User: The target is small ribosomal subunit protein bS6 from Nitrospirota.

Target sequence: MNIMSTYEAIFIINANLPDDETAGVIKKMQDVVAKQGGEIVTFEDWGKKKLAYEVQKQKRGHYVYFRMKGGAAMVSELERQFKLTDTVIRYLIVKLVKELRVRPPAKEKKSGPKKDAPRAASAGPAAASSGA

Starting minibinder: SEKEENKLFRDAMYMRLQYYKEKGIYGPGAENQAKQMLDQARELMKDDPESYKEVRKIYDEFIASQ

Here is the predicted structure of the unmutated complex.
Amino acid sequence: MNIMSTYEAIFIINANLPDDETAGVIKKMQDVVAKQGGEIVTFEDWGKKKLAYEVQKQKRGHYVYFRMKGGAAMVSELERQFKLTDTVIRYLIVKLVKELRVRPPAKEKKSGPKKDAPRAASAGPAAASSGA
Amino acid sequence: SEKEENKLFRDAMYMRLQYYKEKGIYGPGAENQAKQMLDQARELMKDDPESYKEVRKIYDEFIASQ
């Protein structure tokens, strides 16, 4: 039985890439996790967001979030791939040591639904979830 | 550049903590994650105290919101 830990990774991709190249970067990193025996338990593609400051003449970055289970080798290889991949302009990995608590959503449910939480959107672009 | 990397680190940290806020994630686990990011910033930003001050402000505001 393998003992695994949970990690959170966020990485920022150059927002000037065509969508298919961005998807390729995301898939590459998902494949790294899988090849190291890991599992992405939560995947969220947050899309393009404004950066607080202009970086490399860019005002936006494409943010991606993984929560993943695996060993230290997975983390080391993922970091190596982030560093080697020029289109990843930043990353941040931390180990999840204490379980995350979630507050119950008390009031929003009473206002009635609406429009489809539209968005489920963060999960909806299923393309992202399929990469997991 | 090194300062651009520090700004991106700050943005990544801010976005993750906003994600916690949006999902209602809180408590000792969330605080531990924020502290790990602050500790990484302290090392990364040894020569960039202005960026570190901004990261520390993000951290302090998150802890206060807990």
């Amino acid at each position: 039985m393998n003992i695994m830990s949970t990690y959170e990774a966020i990485f920022i991709i150059n927002a000037n890439l065509p969508d298919d190249e961005t998807a390729g970067v995301i898939k590459k990193m998902q494949d790294v996790v899988a090849k190291q025996g890991g599992e992405i338990v939560t995947f969220e593609d947050w899309g393009k967001k404004k950066l607080a400051y202009e970086v490399q003449k860019q005002k936006r970055g494409h943010y991606v979030y993984f929560r993943m289970k695996g060993g230290a080798a997975m983390v080391s290889e993922l970091e190596r791939q982030f560093k080697l991949t020029d289109t990843v302009i930043r990353y941040l990995i931390v180990k999840l040591v204490k379980e995350l608590r979630v507050r119950p959503p008390a009031k929003e449910k009473k206002s009635g639904p609406k429009k489809d939480a539209p968005r489920a959107a963060s999960a909806g672009p299923a393309a992202a979830s399929s990469g997991a | 550049s090194e300062k651009e990397e520090n700004k991106l680190f700050r943005d990544a940290m801010y976005m993750r903590l906003q994600y916690y806020k949006e999902k209602g994630i809180y408590g000792p686990g969330a605080e531990n994650q924020a502290k790990q990011m602050l500790d990484q910033a302290r090392e990364l930003m040894k020569d960039d105290p202005e960026s570190y001050k901004e990261v520390r402000k993000i951290y302090d505001e998150f802890i206060a919101s807990q």

All structures and binding effects discussed here are computed predictions, not measurements.

How should the binder variant E4V/Y20H/K23I rank against the starting design?

Model: Far below it in predicted binding. In the starting design, binder Glu4 hydrogen-bonds to the backbone of target Gln56, binder Tyr20 hydrogen-bonds to target Glu8, and binder Lys23 forms a salt bridge with target Glu44. The variant has no reliable bound arrangement, so the loss cannot be traced to one replacement. The start remains the working design.

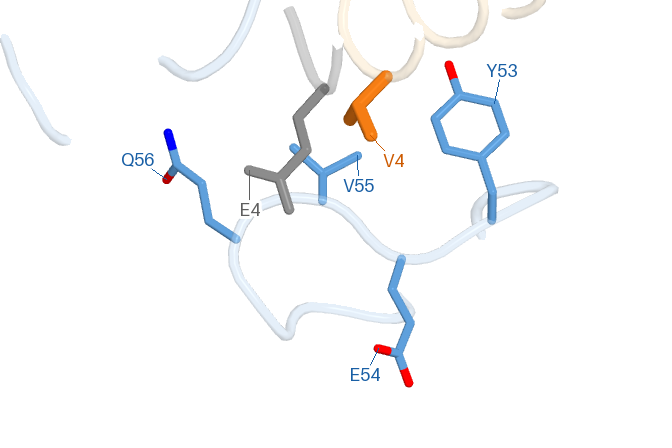
E4V near target Val55 and Gln56, with the old side chain gray, the new one orange and target residues blue. Each close-up shows one of several predicted models, with close polar atoms joined by dashes; the text follows the consensus of the predictions, so the two can differ.

User: Is K7L/D11F/G29S predicted to strengthen or weaken binding?

Model: To weaken it greatly. In the binder's first helix, Leu7 loses lysine's contact with target Tyr53. Binder Phe11 lies against target Leu51 and Tyr53 but gives up aspartate's hydrogen bond to the target Ala52 backbone, which may favor a polar partner. Binder Ser29 gains contacts along target Lys98 to Leu100, evidently without compensating.

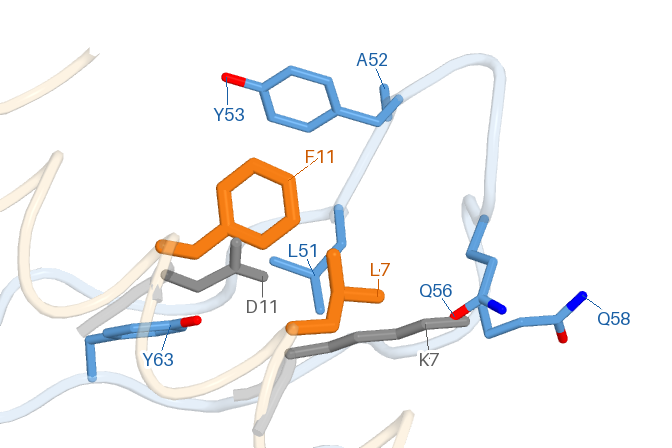
D11F and K7L beside target Leu51, Ala52 and Tyr53.

User: Does Y26T strengthen binding?

Model: No, predicted binding gets much weaker. Binder Tyr26 sits in a loop, lying along target Arg101, Val102 and Arg103. Threonine keeps the backbone hydrogen bond to Arg101 and adds a hydrogen bond to Arg103, but packs only against Arg103. This lone replacement suggests that the ring's broad surface is worth more than an extra polar contact.

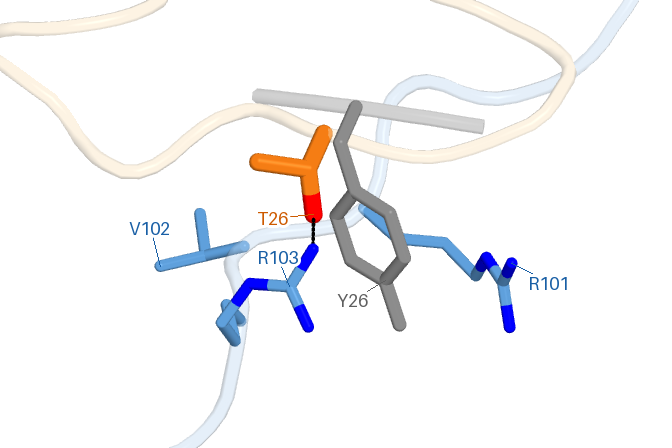
Y26T beside target Arg101, Val102 and Arg103.

User: Would E31R make the binder better?

Model: Probably, yes; it is predicted to bind better and becomes the working design. Neither side chain at this position in the binder's second helix holds a contact with the target. Binder Tyr20 newly touches target Leu100, but it also does so with Y26T, so the contacts leave the gain unexplained.

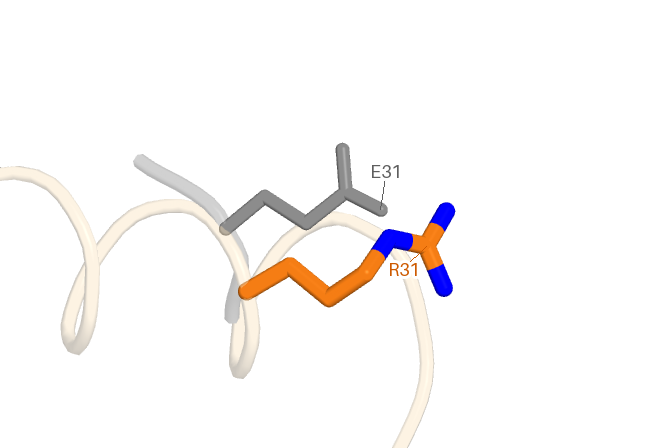
E31R, with no target residue close enough to draw.

User: Where should D11N/R16L rank against the working design?

Model: Above it in the predictions, and both replacements carry forward. Binder Asp11 only grazes the target in the working design, whereas Asn11 packs against target Leu51 and hydrogen-bonds to the target Ala52 backbone. Binder Leu16 trades arginine's polar contacts, including a salt bridge with target Glu8, for packing on target Tyr65. Uncharged side chains may suit this largely hydrophobic face, though either change could supply the gain.

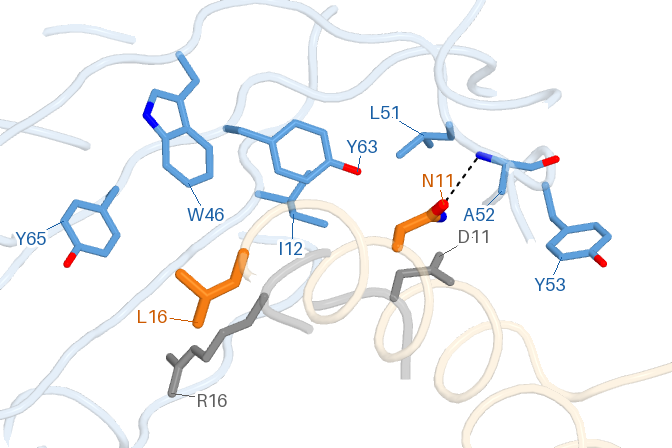
R16L and D11N near target Leu51, Ala52 and Tyr65.

User: Is L8E/A12G/M37R expected to strengthen or weaken binding?

Model: To weaken it sharply, and the binder shifts on the target. Binder Glu8 loses leucine's contacts with target Val55 and Ile89. Binder Gly12 and Arg37 both give up packing on target Leu92, although Arg37 forms a salt bridge with target Glu8. Adding charges to a hydrophobic patch while removing a methyl group plausibly unsettles the fit.

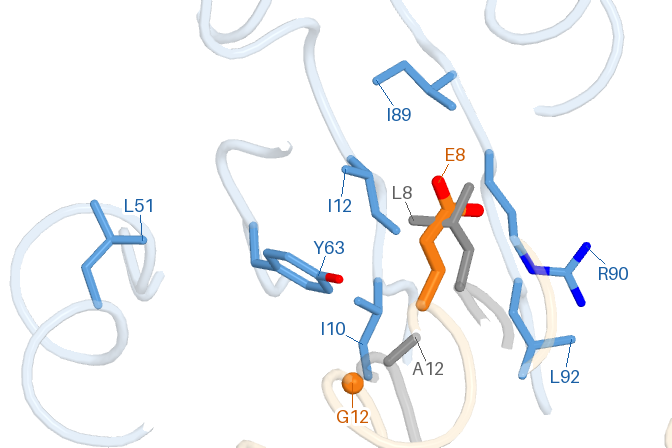
L8E and A12G near target Ile89, Arg90 and Leu92.

User: Does K21M/Q33Y improve binding?

Model: No, the prediction is much weaker binding. Binder position 21 has no lasting target contact either way. Binder Tyr33 spreads across target Val94, Lys95, Leu96 and Leu100, but loses glutamine's hydrogen bond to target Glu8. That bond may matter more than added surface, though Q33Y is not tested alone.

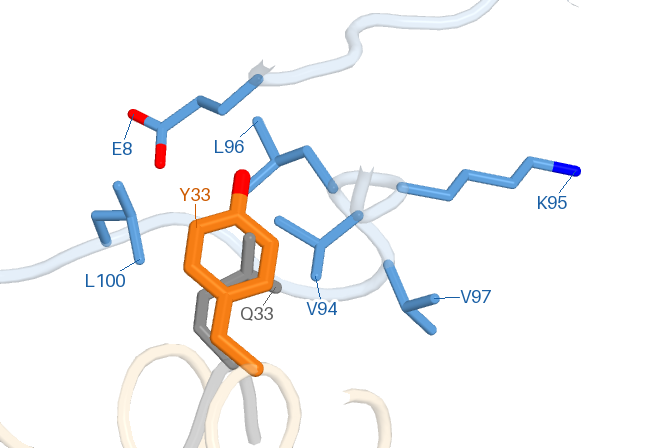
Q33Y among target Glu8, Val94, Leu96 and Leu100.

User: Would F9Y/M15I/A34L give a better binder?

Model: Probably not; predicted binding looks unchanged, so the working design stays. Binder Tyr9 keeps phenylalanine's contact with target Leu92 but loses target Arg90. Binder Ile15, like methionine, packs on target Trp46, Lys49 and Tyr63, and it adds Leu51. Binder position 34 stays clear of the target. Preserving the hydrophobic packing probably explains the tolerance.

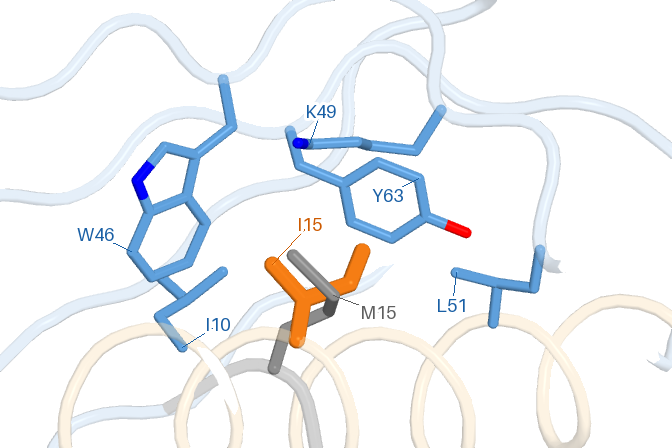
M15I beside target Trp46, Lys49, Leu51 and Tyr63.

User: How should L8I/F9Y/Y20L rank?

Model: Far below the working design, by prediction. Binder Ile8 reaches target Ile12 but loses Val55, while binder Tyr9 keeps phenylalanine's partners. Binder Leu20 cannot make tyrosine's hydrogen bond to target Glu8 and hardly reaches that residue. Since F9Y is tolerated in the previous combination, suspicion falls on the other replacements.

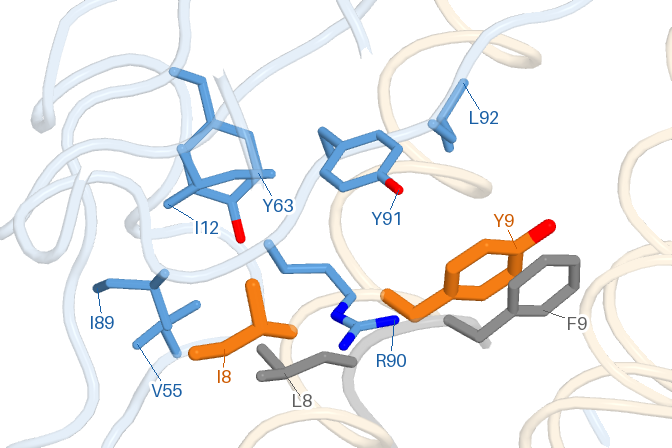
L8I and F9Y near target Ile12, Val55, Arg90 and Leu92.

User: Is R10W/A30D predicted to strengthen or weaken binding?

Model: To weaken it severely. In the working design, binder Arg10 rests on target Tyr53 and binder Ala30 just brushes target Leu100. The variant cannot be placed confidently on the target, so there are no dependable new contacts to show whether the bulky ring or the negative charge is responsible.

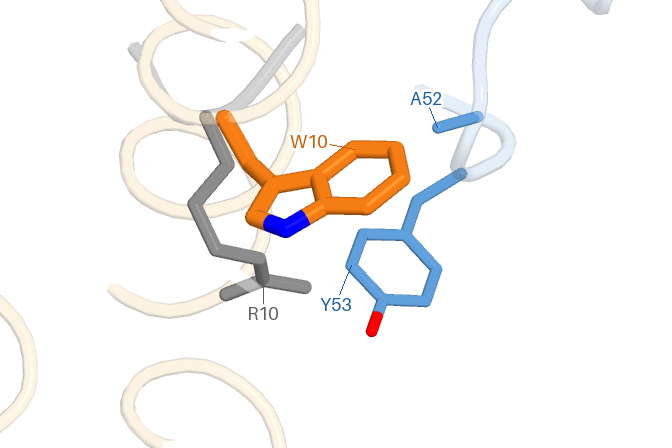
R10W near target Ala52 and Tyr53.

User: Does E5M/K7A/R10L strengthen binding?

Model: Yes, it is predicted to, and this becomes the working design. Binder Glu5 only skims target Arg90, whereas Met5 packs against it and makes a backbone hydrogen bond to it. Binder Ala7 largely withdraws from target Tyr53, while binder Leu10 keeps arginine's contact with that ring and binder Glu54 now bonds to it. Nonpolar side chains may fit this edge better, but their contributions are not separated.

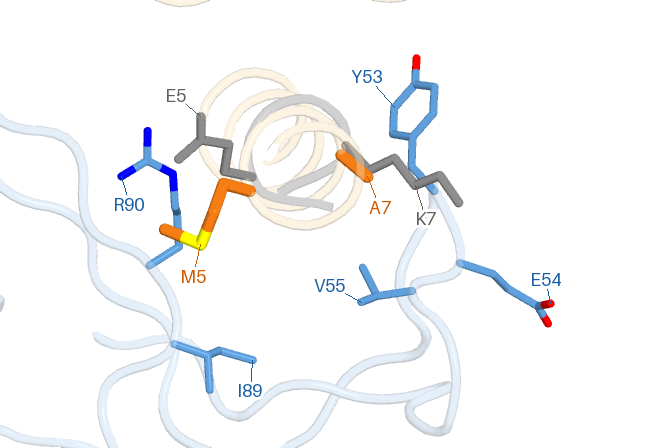
K7A and E5M near target Tyr53, Val55 and Arg90.

User: Would Y19L/I58V make the binder better?

Model: Probably not; it looks worse in the predictions. Binder Leu19 still packs on target Trp46 and Tyr65, but loses tyrosine's contact and hydrogen bond with target Glu44. Position 58, in the binder's third helix, hardly touches target Tyr53 either way. The missing tyrosine is the likelier cause, although an effect within the binder remains possible.

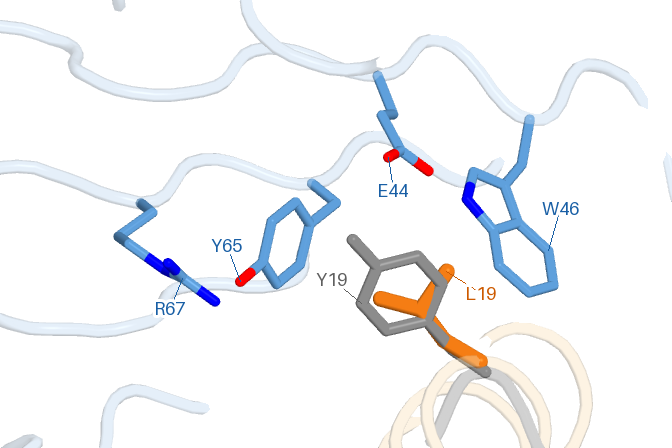
Y19L beside target Glu44, Trp46 and Tyr65.

User: How should N11I/M15I rank against the working design?

Model: Below it in predicted binding. Binder Ile11 packs on target Leu51, Tyr53 and Tyr63, but lacks asparagine's hydrogen bonds to the backbone of target Ala52 and Tyr53. Binder Ile15 loses methionine's contact with target Ile10. The earlier tolerance of M15I points toward position 11, where phenylalanine also drops the backbone bonding in a weaker variant.

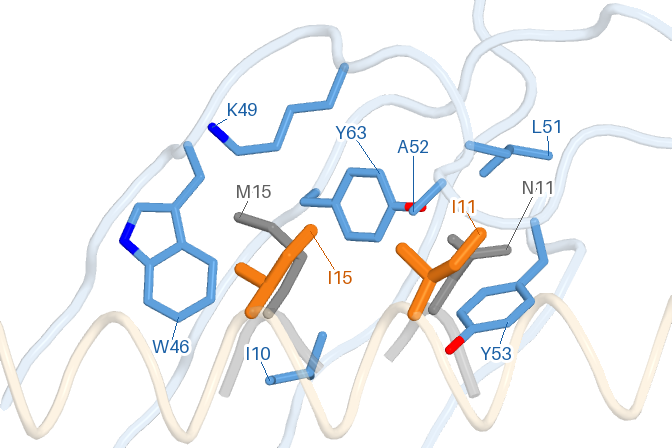
N11I and M15I near target Trp46, Ala52, Tyr53 and Tyr63.

User: Is A30T expected to strengthen or weaken binding?

Model: Neither; predicted binding stays about the same, and alanine is retained. Both side chains at binder position 30 only brush target Leu100, so the small addition has little to engage.

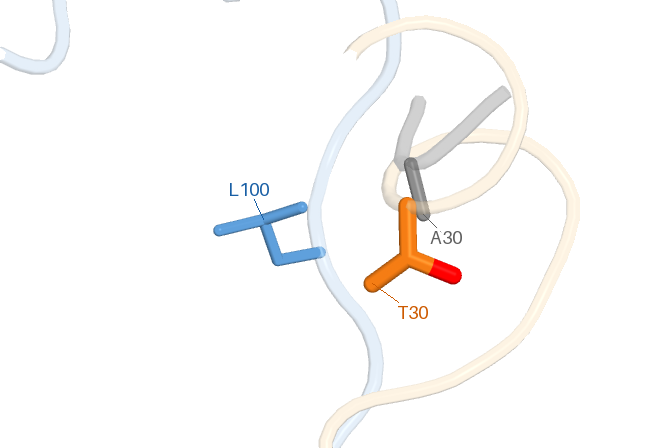
A30T near target Leu100.

User: Does A7K/L44Y strengthen binding?

Model: No, computed binding stays about the same, and neither replacement is kept. Binder position 7 remains at the fringe of target Tyr53 to Val55, and binder position 44 at the fringe of target Arg90. Restoring lysine without evident cost suggests that K7A contributes little to the gain from E5M/K7A/R10L.

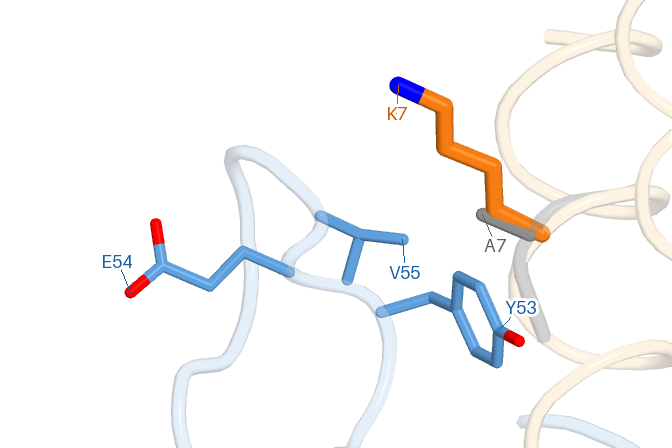
A7K near target Tyr53, Glu54 and Val55.

User: Would Y20N/Q40W improve the binder?

Model: Probably not; the prediction looks far worse. Binder Asn20 is polar but apparently too short to keep tyrosine's hydrogen bond to target Glu8. Binder Trp40 packs on target Val94 at the expense of glutamine's bond to the target Ile93 backbone. Either loss could matter, and contacts between the binder's first helix and target Arg90 also disappear.

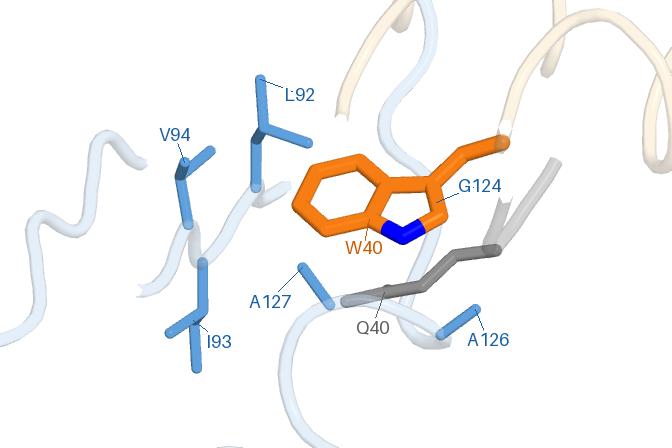
Q40W beside target Leu92, Ile93 and Val94.

User: Where should A30M/Q36N rank?

Model: Level with the working design in the predictions, so it is not adopted. Binder Met30 scarcely touches target Leu100, just like alanine. The shorter binder Asn36 stays on target Val94 but loses glutamine's packing and backbone hydrogen bond with target Lys95, which therefore seem dispensable here.

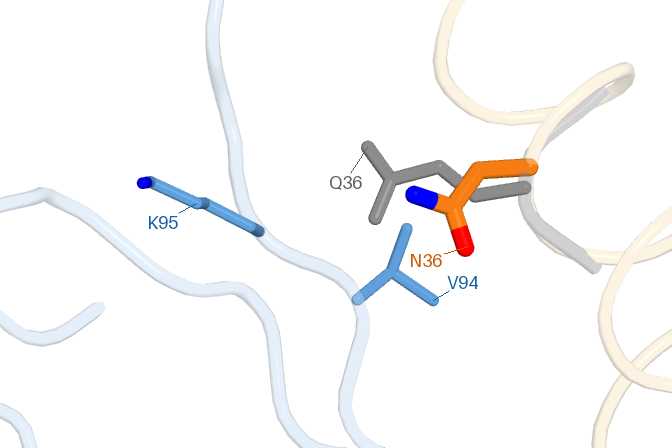
Q36N beside target Val94 and Lys95.

User: Is M5L/A12G/S65M predicted to strengthen or weaken binding?

Model: To weaken it. Binder Leu5 loses methionine's packing and backbone hydrogen bond with target Arg90, and binder Gly12 loses alanine's packing on target Leu92. Glycine also tends to destabilize helices. Binder position 65 has little target contact before or after, so the changes in the first helix are the likelier causes.

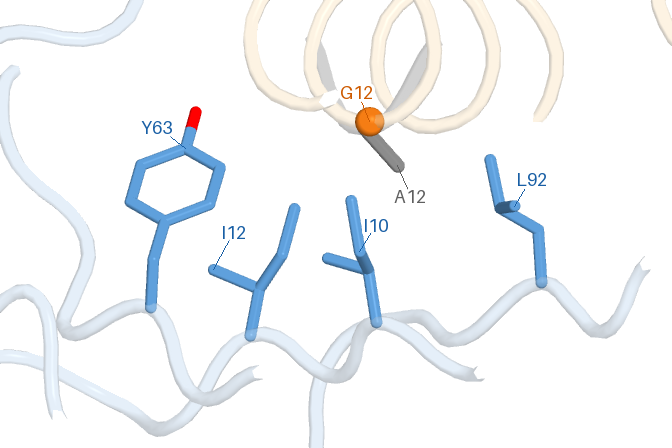
A12G near target Ile10, Ile12, Tyr63 and Leu92.

User: Which design comes out best overall, and what does this target want from a binder?

Model: The best carries E5M/K7A/R10L/D11N/R16L/E31R. It is predicted to bind far better than the start, with a confidently modelled interface.

Final sequence: SEKEMNALFLNAMYMLLQYYKEKGIYGPGARNQAKQMLDQARELMKDDPESYKEVRKIYDEFIASQ

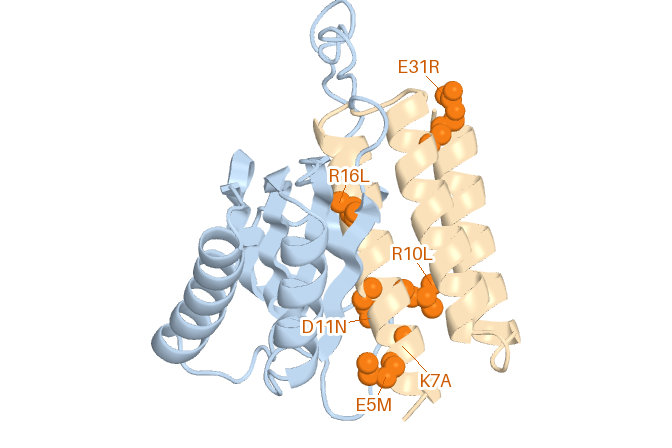
The final complex, with the target pale blue, the binder pale orange and side chains that differ from the start as orange spheres.

The predictions favor a mostly nonpolar face on the binder's first helix. Binder Met5, Leu8, Phe9 and Ala12 together cover target Val55, Ile89, Arg90 and Leu92. Binder Leu10 rests on target Tyr53, and binder Met15 and Leu16 meet the aromatic surface of target Trp46, Tyr63 and Tyr65. Similar side chains appear acceptable at binder positions 9 and 15.

Around that face, they favor neutral polar groups with the right reach: binder Asn11 for the target Ala52 and Tyr53 backbone, binder Tyr19 for target Glu44, binder Tyr20 and Gln33 for target Glu8, and binder Gln40 for the target Ile93 backbone. Most of these preferences are inferred from combined replacements. The evidence is more direct for keeping the ring of binder Tyr26 along target Arg101 to Arg103, and for binder Arg31, whose benefit is unexplained.

The predictions discourage charges in the hydrophobic patch, glycine at binder position 12, and trading those hydrogen bonds for hydrophobic bulk. Every variant that replaces binder Tyr20 fares far worse, while binder positions 7, 30, 34, 36 and 44 seem to allow some variation.